# Nanobody substitutions against an Activator of Hsp90 ATPase homologue domain

The target is an Activator of Hsp90 ATPase homologue 1/2-like C-terminal domain-containing protein from Alphaproteobacteria.

Target sequence: MSERIEQEEIINASAADIYAALTQADIFREMTGPPAEISADEGGEFSLFGGFITGRNIELVSGVRLVQAWRSKSWDEGVYSVVLFTFEEADGKTLVKLVHTGFPVDQKPHLEEGWHKNYWSNLSQKFG

Starting nanobody, numbered sequentially along the chain: EVQLVESGGGLVQPGGSLRLSCAASGVTSRNSVRGWFRQAPGKGREFVATHTRRGSSERTNYADSVKGRFTISRDNAGNSVYLQMNSLRAEDTAVYYCLFIVYDDDTTGDDEPYWGQGTQVTVSS

The predicted pose of the binder on its target:
């Protein structure tokens, strides 16, 4: 059975703006700092945080959900996990939910901390 | 509750073929992601293939290591996904897991990734 991570944050922005920050390379790079490259097509590849995180987009539904095959550069070649973002907008804010599964089991504590430190923190600073 | 049951694994000689099936219950599929991943002993979970359908649009993606040898498909209702594996090699030995992402456009249910229990494929002479 696979381990899973479930996290969620309320971000003070529209679902469309948050989705754009996660799918447009220039916005992601401005928000996070390191180089980012993203092909925002199904099957399109991405390289984030200067290449430390790579993967490909599996499903892109603008403002609704984002599904990615996602990996750390430190994992053996070919090893991927699945990341699902969903966006629920209400009252000018968005509940962003994350489900992350299929990752190497020993990575769970590192990944849980990394989502807060590298994704949620940056989103909150950008939009907060 | 969603349940996924893989079948079709087994022992096969190099160069042989197998067809894996994954049947889902408790799913009404509209727009969906289906996929196959595999895990060899002592290794992490490797991406194999995905099939995405959204309206009339369909896309498939394959790992480089399986392109031209494996074909992902699904039935029209979306309750089953298949992996046709041809020209099998020893390196393809692994437990194969299907992946369904279950969601509803009406947002009354949660969007959730589900994994099957796995089916063993062993390629050995």
């Amino acid at each position: 059975m696979s381990e899973r991570i479930e996290q969620e944050e309320i971000i003070n922005a529209s679902a469309a703006d948050i989705y754009a920050a996660l799918t447009q390379a220039d916005i992601f790079r401005e928000m996070t700092g390191p180089p980012a490259e993203i092909s925002a097509d199904e099957g399109g590849e991405f390289s984030l945080f200067g290449g430390f995180i790579t993967g490909r987009n599996i499903e892109l539904v603008s403002g609704v959900r984002l599904v990615q095959a996602w990996r750390s550069k430190s994992w053996d070649e070919g090893v991927y996990s699945v990341v699902l973002f969903t966006f629920e907008e209400a009252d000018g804010k968005t509940l962003v939910k994350l489900v992350h599964t299929g990752f190497p089991v020993d990575q769970k504590p590192h990944l849980e901390e990394g989502w807060h430190k590298n994704y949620w923190s940056n989103l909150s600073q950008k939009f907060g | 509750e969603v349940q996924l049951v893989e079948s079709g694994g087994g022992l096969v000689q190099p160069g042989g073929s197998l067809r894996l099936s994954c049947a889902a219950s408790g799913v009404t599929s509209r727009n969906s992601v289906r996929g196959w991943f595999r895990q060899a002993p002592g290794k992490g979970r490797e991406f194999v293939a995905t099939h995405t359908r959204r309206g009339s649009s369909e896309r498939t993606n394959y790992a480089d290591s399986v392109k031209g040898r494996f074909t992902i498909s699904r039935d029209n209702a979306g309750n089953s996904v298949y992996l046709q594996m041809n020209s099998l090699r020893a390196e393809d030995t692994a437990v194969y897991y299907c992946l369904f992402i279950v969601y509803d456009d009406d947002t009354t249910g949660d969007d959730e990734p589900y994994w099957g229990q796995g089916t063993q494929v062993t390629v050995s002479s």

All structures and binding effects here are computed predictions, not measurements.

## Glu112Gln

Glu112Gln in CDR3 is predicted to enhance affinity. The original glutamate forms a salt bridge with target Arg4 but also lies near the like-charged Glu6. Glutamine hydrogen bonds to Arg4, presumably without that repulsion, and binder Pro113 gains a backbone hydrogen bond to the same arginine. This design becomes the baseline.

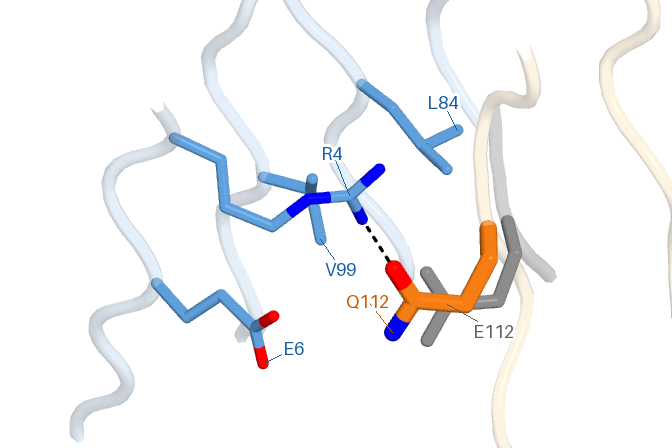
Glu112Gln with the old side chain in gray, the new one in orange, and target Arg4, Glu6, Leu84 and Val99 in blue. Here and below, any dashes link polar atoms that lie close in one sampled model; the description keeps to bonds found in a majority of the models.

## Pro113Leu

With Pro113Leu in CDR3, the modelled association is less favorable than the baseline's. Proline rests against target Val99 and Thr101, whereas leucine meets Val82 and Thr101. The backbone bond to Arg4 survives, but binder Gln112 loses its own bond to Arg4, and binder Asp111 leaves target Thr86. The rigid ring may help position these neighbors, and proline stays.

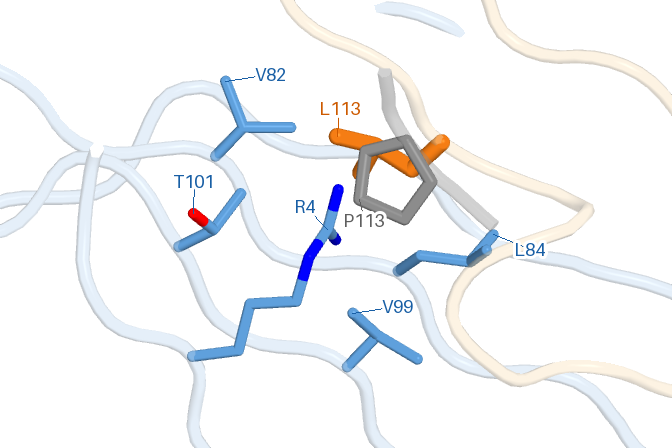
Pro113Leu beside target Arg4, Val82, Leu84, Val99 and Thr101.

## Val33Phe + Tyr103His

Adding Val33Phe + Tyr103His greatly loosens the predicted grip. In CDR1, phenylalanine trades valine's contact with target Glu59 for Ile58 and Val67. In CDR3, tyrosine lies against and hydrogen bonds to target Glu59 and Arg65, while the shorter histidine finds no stable partner. Binder Phe37 and Thr52 also lose contact with target Tyr80 and Ile58, respectively. Either substitution could be responsible, and neither is kept.

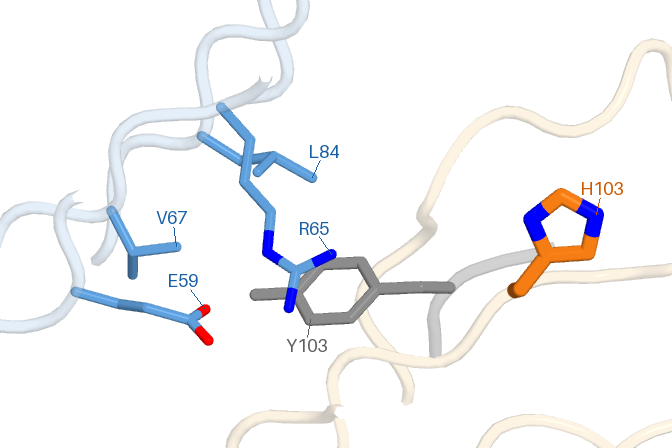
Tyr103His beside target Glu59, Arg65, Val67 and Leu84.

## Val33Leu + Leu99Ile

Once Val33Leu + Leu99Ile is introduced, the computed interaction weakens sharply. Leucine 33 gives up target Glu59 and only grazes Ile58 and Val67, while isoleucine 99 in CDR3 preserves the contact with target Val82. Binder Thr52 loses its hold on target Glu42 and Ile58, although binder Arg59 gains a salt bridge to Glu42 and Phe47 reaches target Ala69. Extra bulk at 33 may displace CDR2, but this pair cannot establish that. The baseline stands.

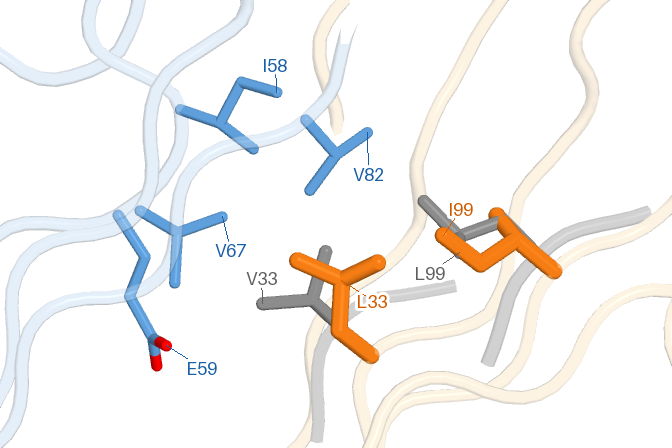
Val33Leu + Leu99Ile beside target Ile58, Glu59, Val67 and Val82.

## Leu99Pro + Gly109Ile

Leu99Pro + Gly109Ile is expected to diminish affinity severely. In the baseline CDR3, Leu99 touches target Val82, and Gly109 just brushes target Glu88 and Lys97. The variant has no reliable bound arrangement, so there are no new contacts to compare. Both substitutions restrict the backbone and could distort the loop. Both are dropped.

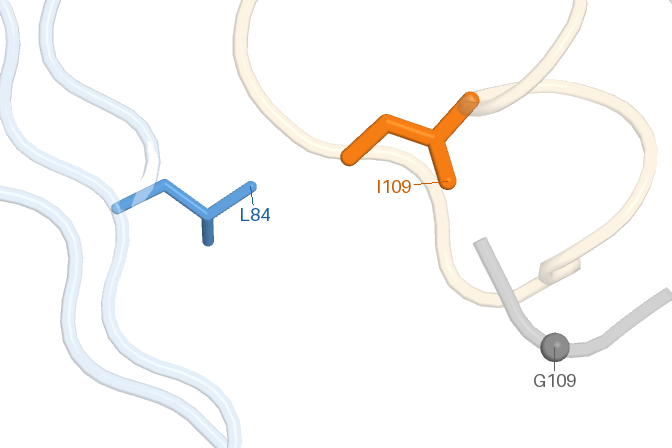
Gly109Ile laid onto the earlier design's pose, near target Leu84.

## Tyr103Leu + Gly109Thr

For the binder carrying Tyr103Leu + Gly109Thr, association is predicted to be far less favorable, and its placement on the target is uncertain. Leucine cannot reproduce tyrosine's hydrogen bonds to target Glu59 and Arg65, while threonine puts a branched side chain where glycine has little contact. This design cannot separate the two effects, and the baseline is unchanged.

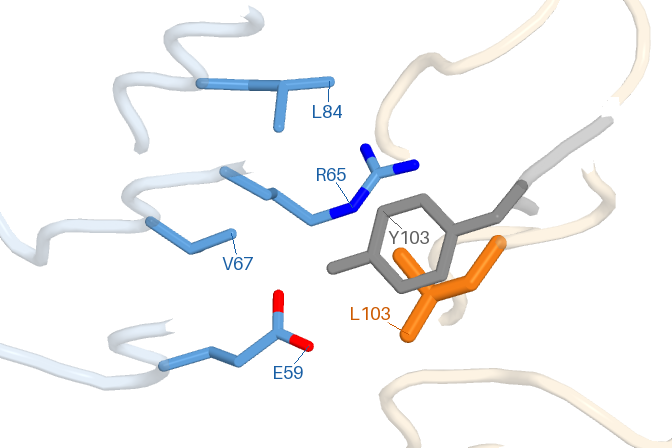
Tyr103Leu beside target Glu59, Arg65, Val67 and Leu84.

## Ile101Pro

Putting Ile101Pro into CDR3 loosens the modelled grip drastically. Isoleucine makes a hydrophobic contact with target Val67, whereas the proline variant yields no dependable complex. Proline removes a backbone NH and constrains the chain, so it may disrupt the start of the loop. It is rejected.

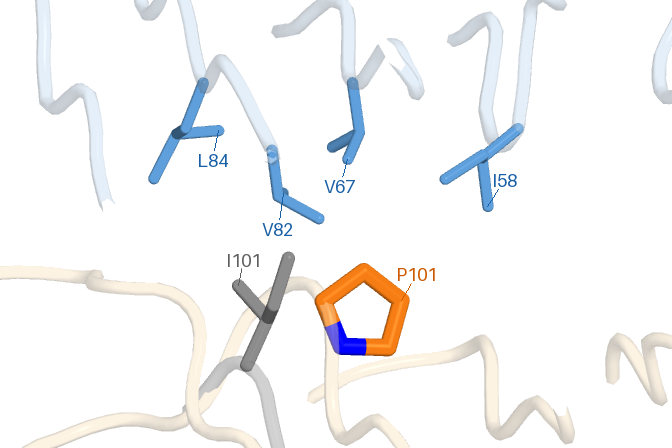
Ile101Pro beside target Ile58, Val67, Val82 and Leu84.

## Tyr103Leu

With Tyr103Leu alone, the predicted interaction weakens greatly and the pose is again unresolved. Losing this tyrosine is therefore sufficient, without any substitution at 109. Target Glu59 and Arg65 probably suit a ring with a polar tip better than a purely aliphatic side chain. Tyrosine stays.

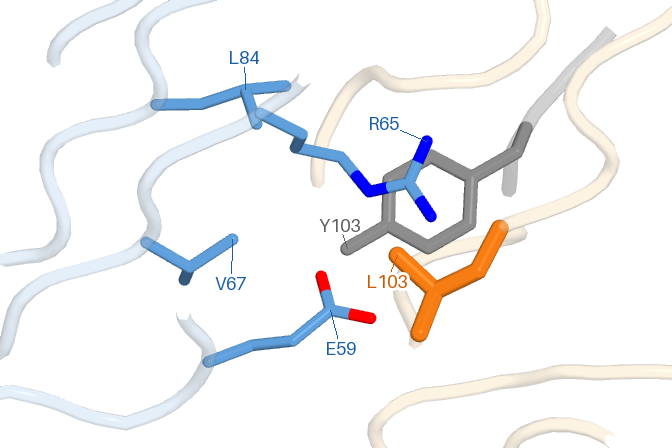
Tyr103Leu alone, with target Glu59, Arg65, Val67 and Leu84.

## Thr52Val + Gln112Ala

Thr52Val + Gln112Ala seems to enhance affinity in the prediction. In CDR2, valine retains threonine's contacts with target Ile58 and Glu59 but drops the hydrogen bond to Glu42. Alanine likewise gives up the bond to target Arg4, only skimming it and Leu84, while binder Pro113 gains target Val82. Better nonpolar packing may outweigh the lost bonds, though neither substitution can be credited individually. The pair becomes the baseline.

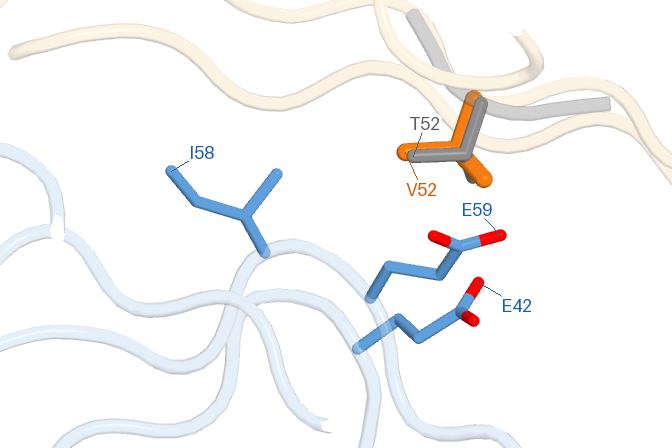
Thr52Val beside target Glu42, Ile58 and Glu59.

## Leu99Arg

For the binder carrying Leu99Arg, computed association falls far below the baseline, with no trustworthy pose. Leucine only lightly touches target Val82 at this stage, so the lost contact alone explains little. More likely, a long, charged side chain is hard to accommodate beside this hydrophobic surface. Leucine is retained.

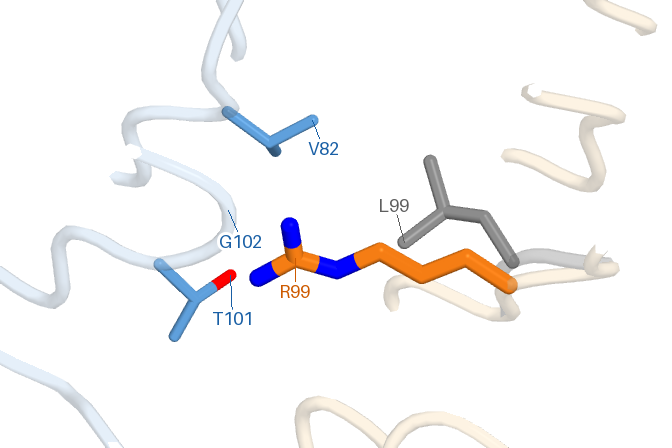
Leu99Arg laid onto the earlier design's pose, near target Val82, Thr101 and Gly102.

## Val52Thr + Asp111Leu

Grafting Val52Thr + Asp111Leu onto the baseline greatly loosens its predicted grip. Threonine recovers the hydrogen bond to target Glu42 and keeps Ile58, but loses Glu59. In CDR3, leucine extends aspartate's contact with target Thr86 to Arg65 and Leu84. Meanwhile, binder Arg54 loses its salt bridge to target Glu59. Weaker engagement of that glutamate may outweigh the added contacts, but the blame cannot be divided. Neither substitution carries forward.

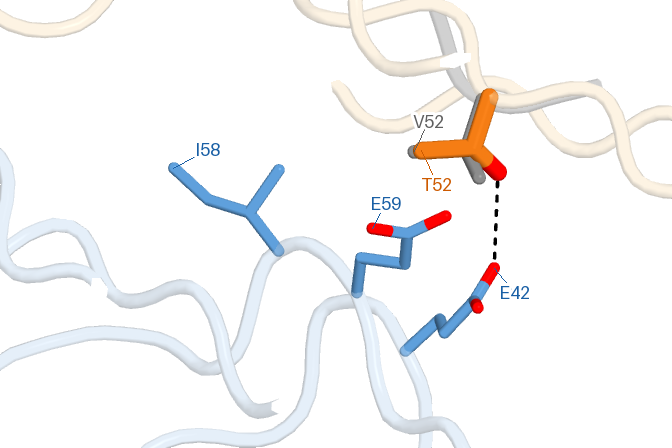
Val52Thr beside target Glu42, Ile58 and Glu59.

## Arg54Phe + Tyr103Trp

Once Arg54Phe + Tyr103Trp is introduced, the modelled interaction weakens sharply and no convincing pose emerges. Arg54 in CDR2 forms salt bridges with target Glu42 and Glu59 and rests on Val61, and phenylalanine cannot replace that charge. Tryptophan is bulkier than the tyrosine lying against target Arg65 and lacks its hydroxyl. Either could be costly, and the baseline stays.

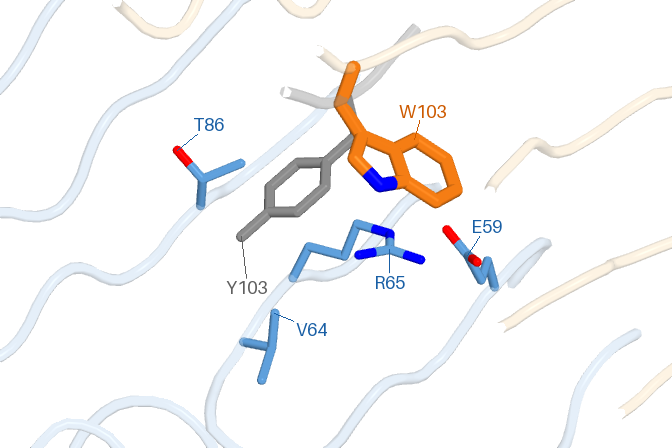
Tyr103Trp beside target Glu59, Val64, Arg65 and Thr86.

## Ala112Pro

Ala112Pro is predicted to diminish affinity severely, leaving the binder without a well-defined placement. Alanine has only slight contact with target Arg4 and Leu84, and this position has accommodated quite different side chains. The likely problem is therefore the backbone, stiffened by a second proline directly before binder Pro113. Alanine remains.

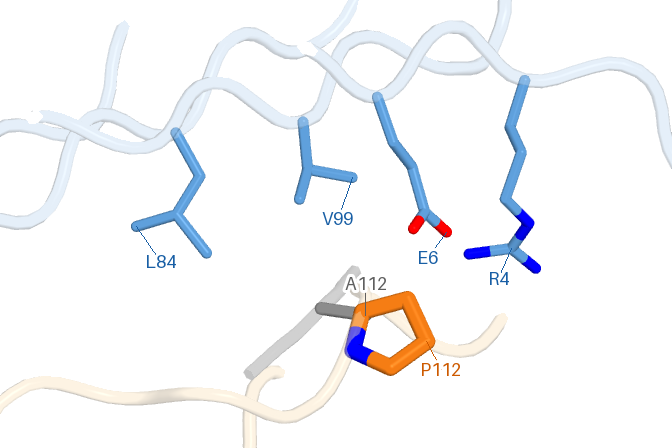
Ala112Pro beside target Arg4, Glu6, Leu84 and Val99.

## Arg59Thr

With Arg59Thr in CDR2, association is predicted to be more favorable than the baseline's. Arginine lies against target Glu42 and hydrogen bonds to its backbone. Threonine also touches and hydrogen bonds to Glu42, and binder Val52 now reaches that residue too. A compact polar side chain may let CDR2 settle more closely against this target loop. This design is the new baseline.

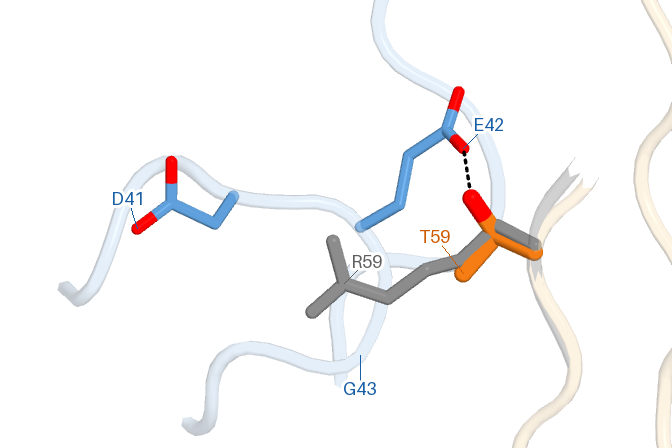
Arg59Thr beside target Asp41, Glu42 and Gly43.

## Ile101Val + Thr108His

Adding Ile101Val + Thr108His to CDR3 improves the computed grip. Valine keeps target Val67 and adds Leu84, while histidine loses threonine's backbone hydrogen bond to target Lys97 and finds no lasting replacement. Binder Ala112 gains target Val99, and Pro113 gains Leu84. Binder Asp64 loses a salt bridge to target Arg56, and Asp111 leaves Thr86. The loop appears to seat better on the hydrophobic strands, though either substitution could drive this. Both are kept.

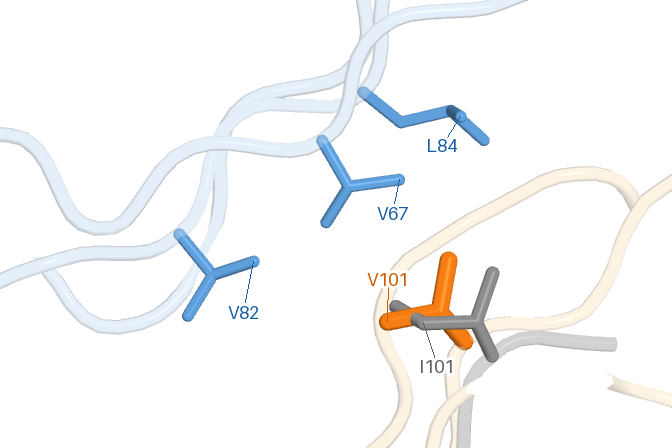
Ile101Val beside target Val67, Val82 and Leu84.

## What the predictions favor

The best design carries Thr52Val + Arg59Thr + Ile101Val + Thr108His + Glu112Ala. It is predicted to bind far better than the start, with a confidently modelled interface.

Final sequence: EVQLVESGGGLVQPGGSLRLSCAASGVTSRNSVRGWFRQAPGKGREFVATHVRRGSSETTNYADSVKGRFTISRDNAGNSVYLQMNSLRAEDTAVYYCLFVVYDDDTHGDDAPYWGQGTQVTVSS

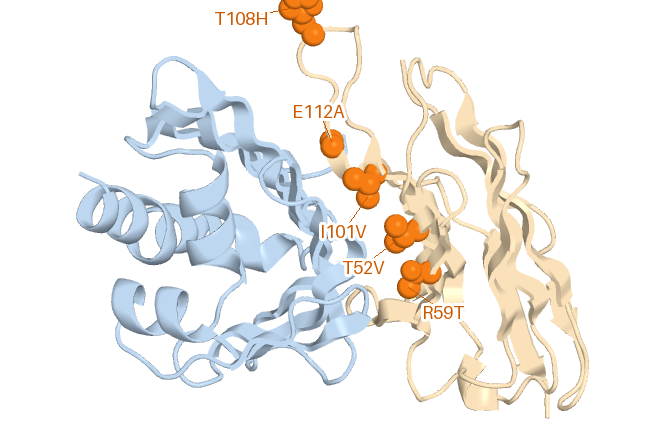
The final complex, with the target pale blue, the binder pale orange and side chains that differ from the start as orange spheres.

The predictions favor nonpolar coverage of target Val67, Val82, Leu84 and Val99, supplied by binder Leu99, Val101, Ala112 and Pro113. The framework extends this surface: Phe37, Phe47 and Trp115 cover target Tyr80 and Val82, while Arg45 and Phe47 make backbone hydrogen bonds to target Tyr80 and Gly78. These framework residues are never varied, so their importance is inferred from contacts alone.

Around target Glu42, Glu59 and Arg65, the favored binder offers polar partners: a positive charge at 54, a small hydroxyl side chain at 59, serine at 32 and tyrosine at 103. Compact valines at 33 and 52 fit against target Ile58 and Glu59, although evidence for positions 33, 52 and 54 comes only from paired substitutions.

The clearest things to avoid are proline at 101 or 112, arginine at 99, leucine at 103 or 113, and a negative charge at 112 near target Glu6. Overall, the predictions favor a closely seated CDR3 and well-matched partners for the target's charged patch, even at the cost of some hydrogen bonds elsewhere.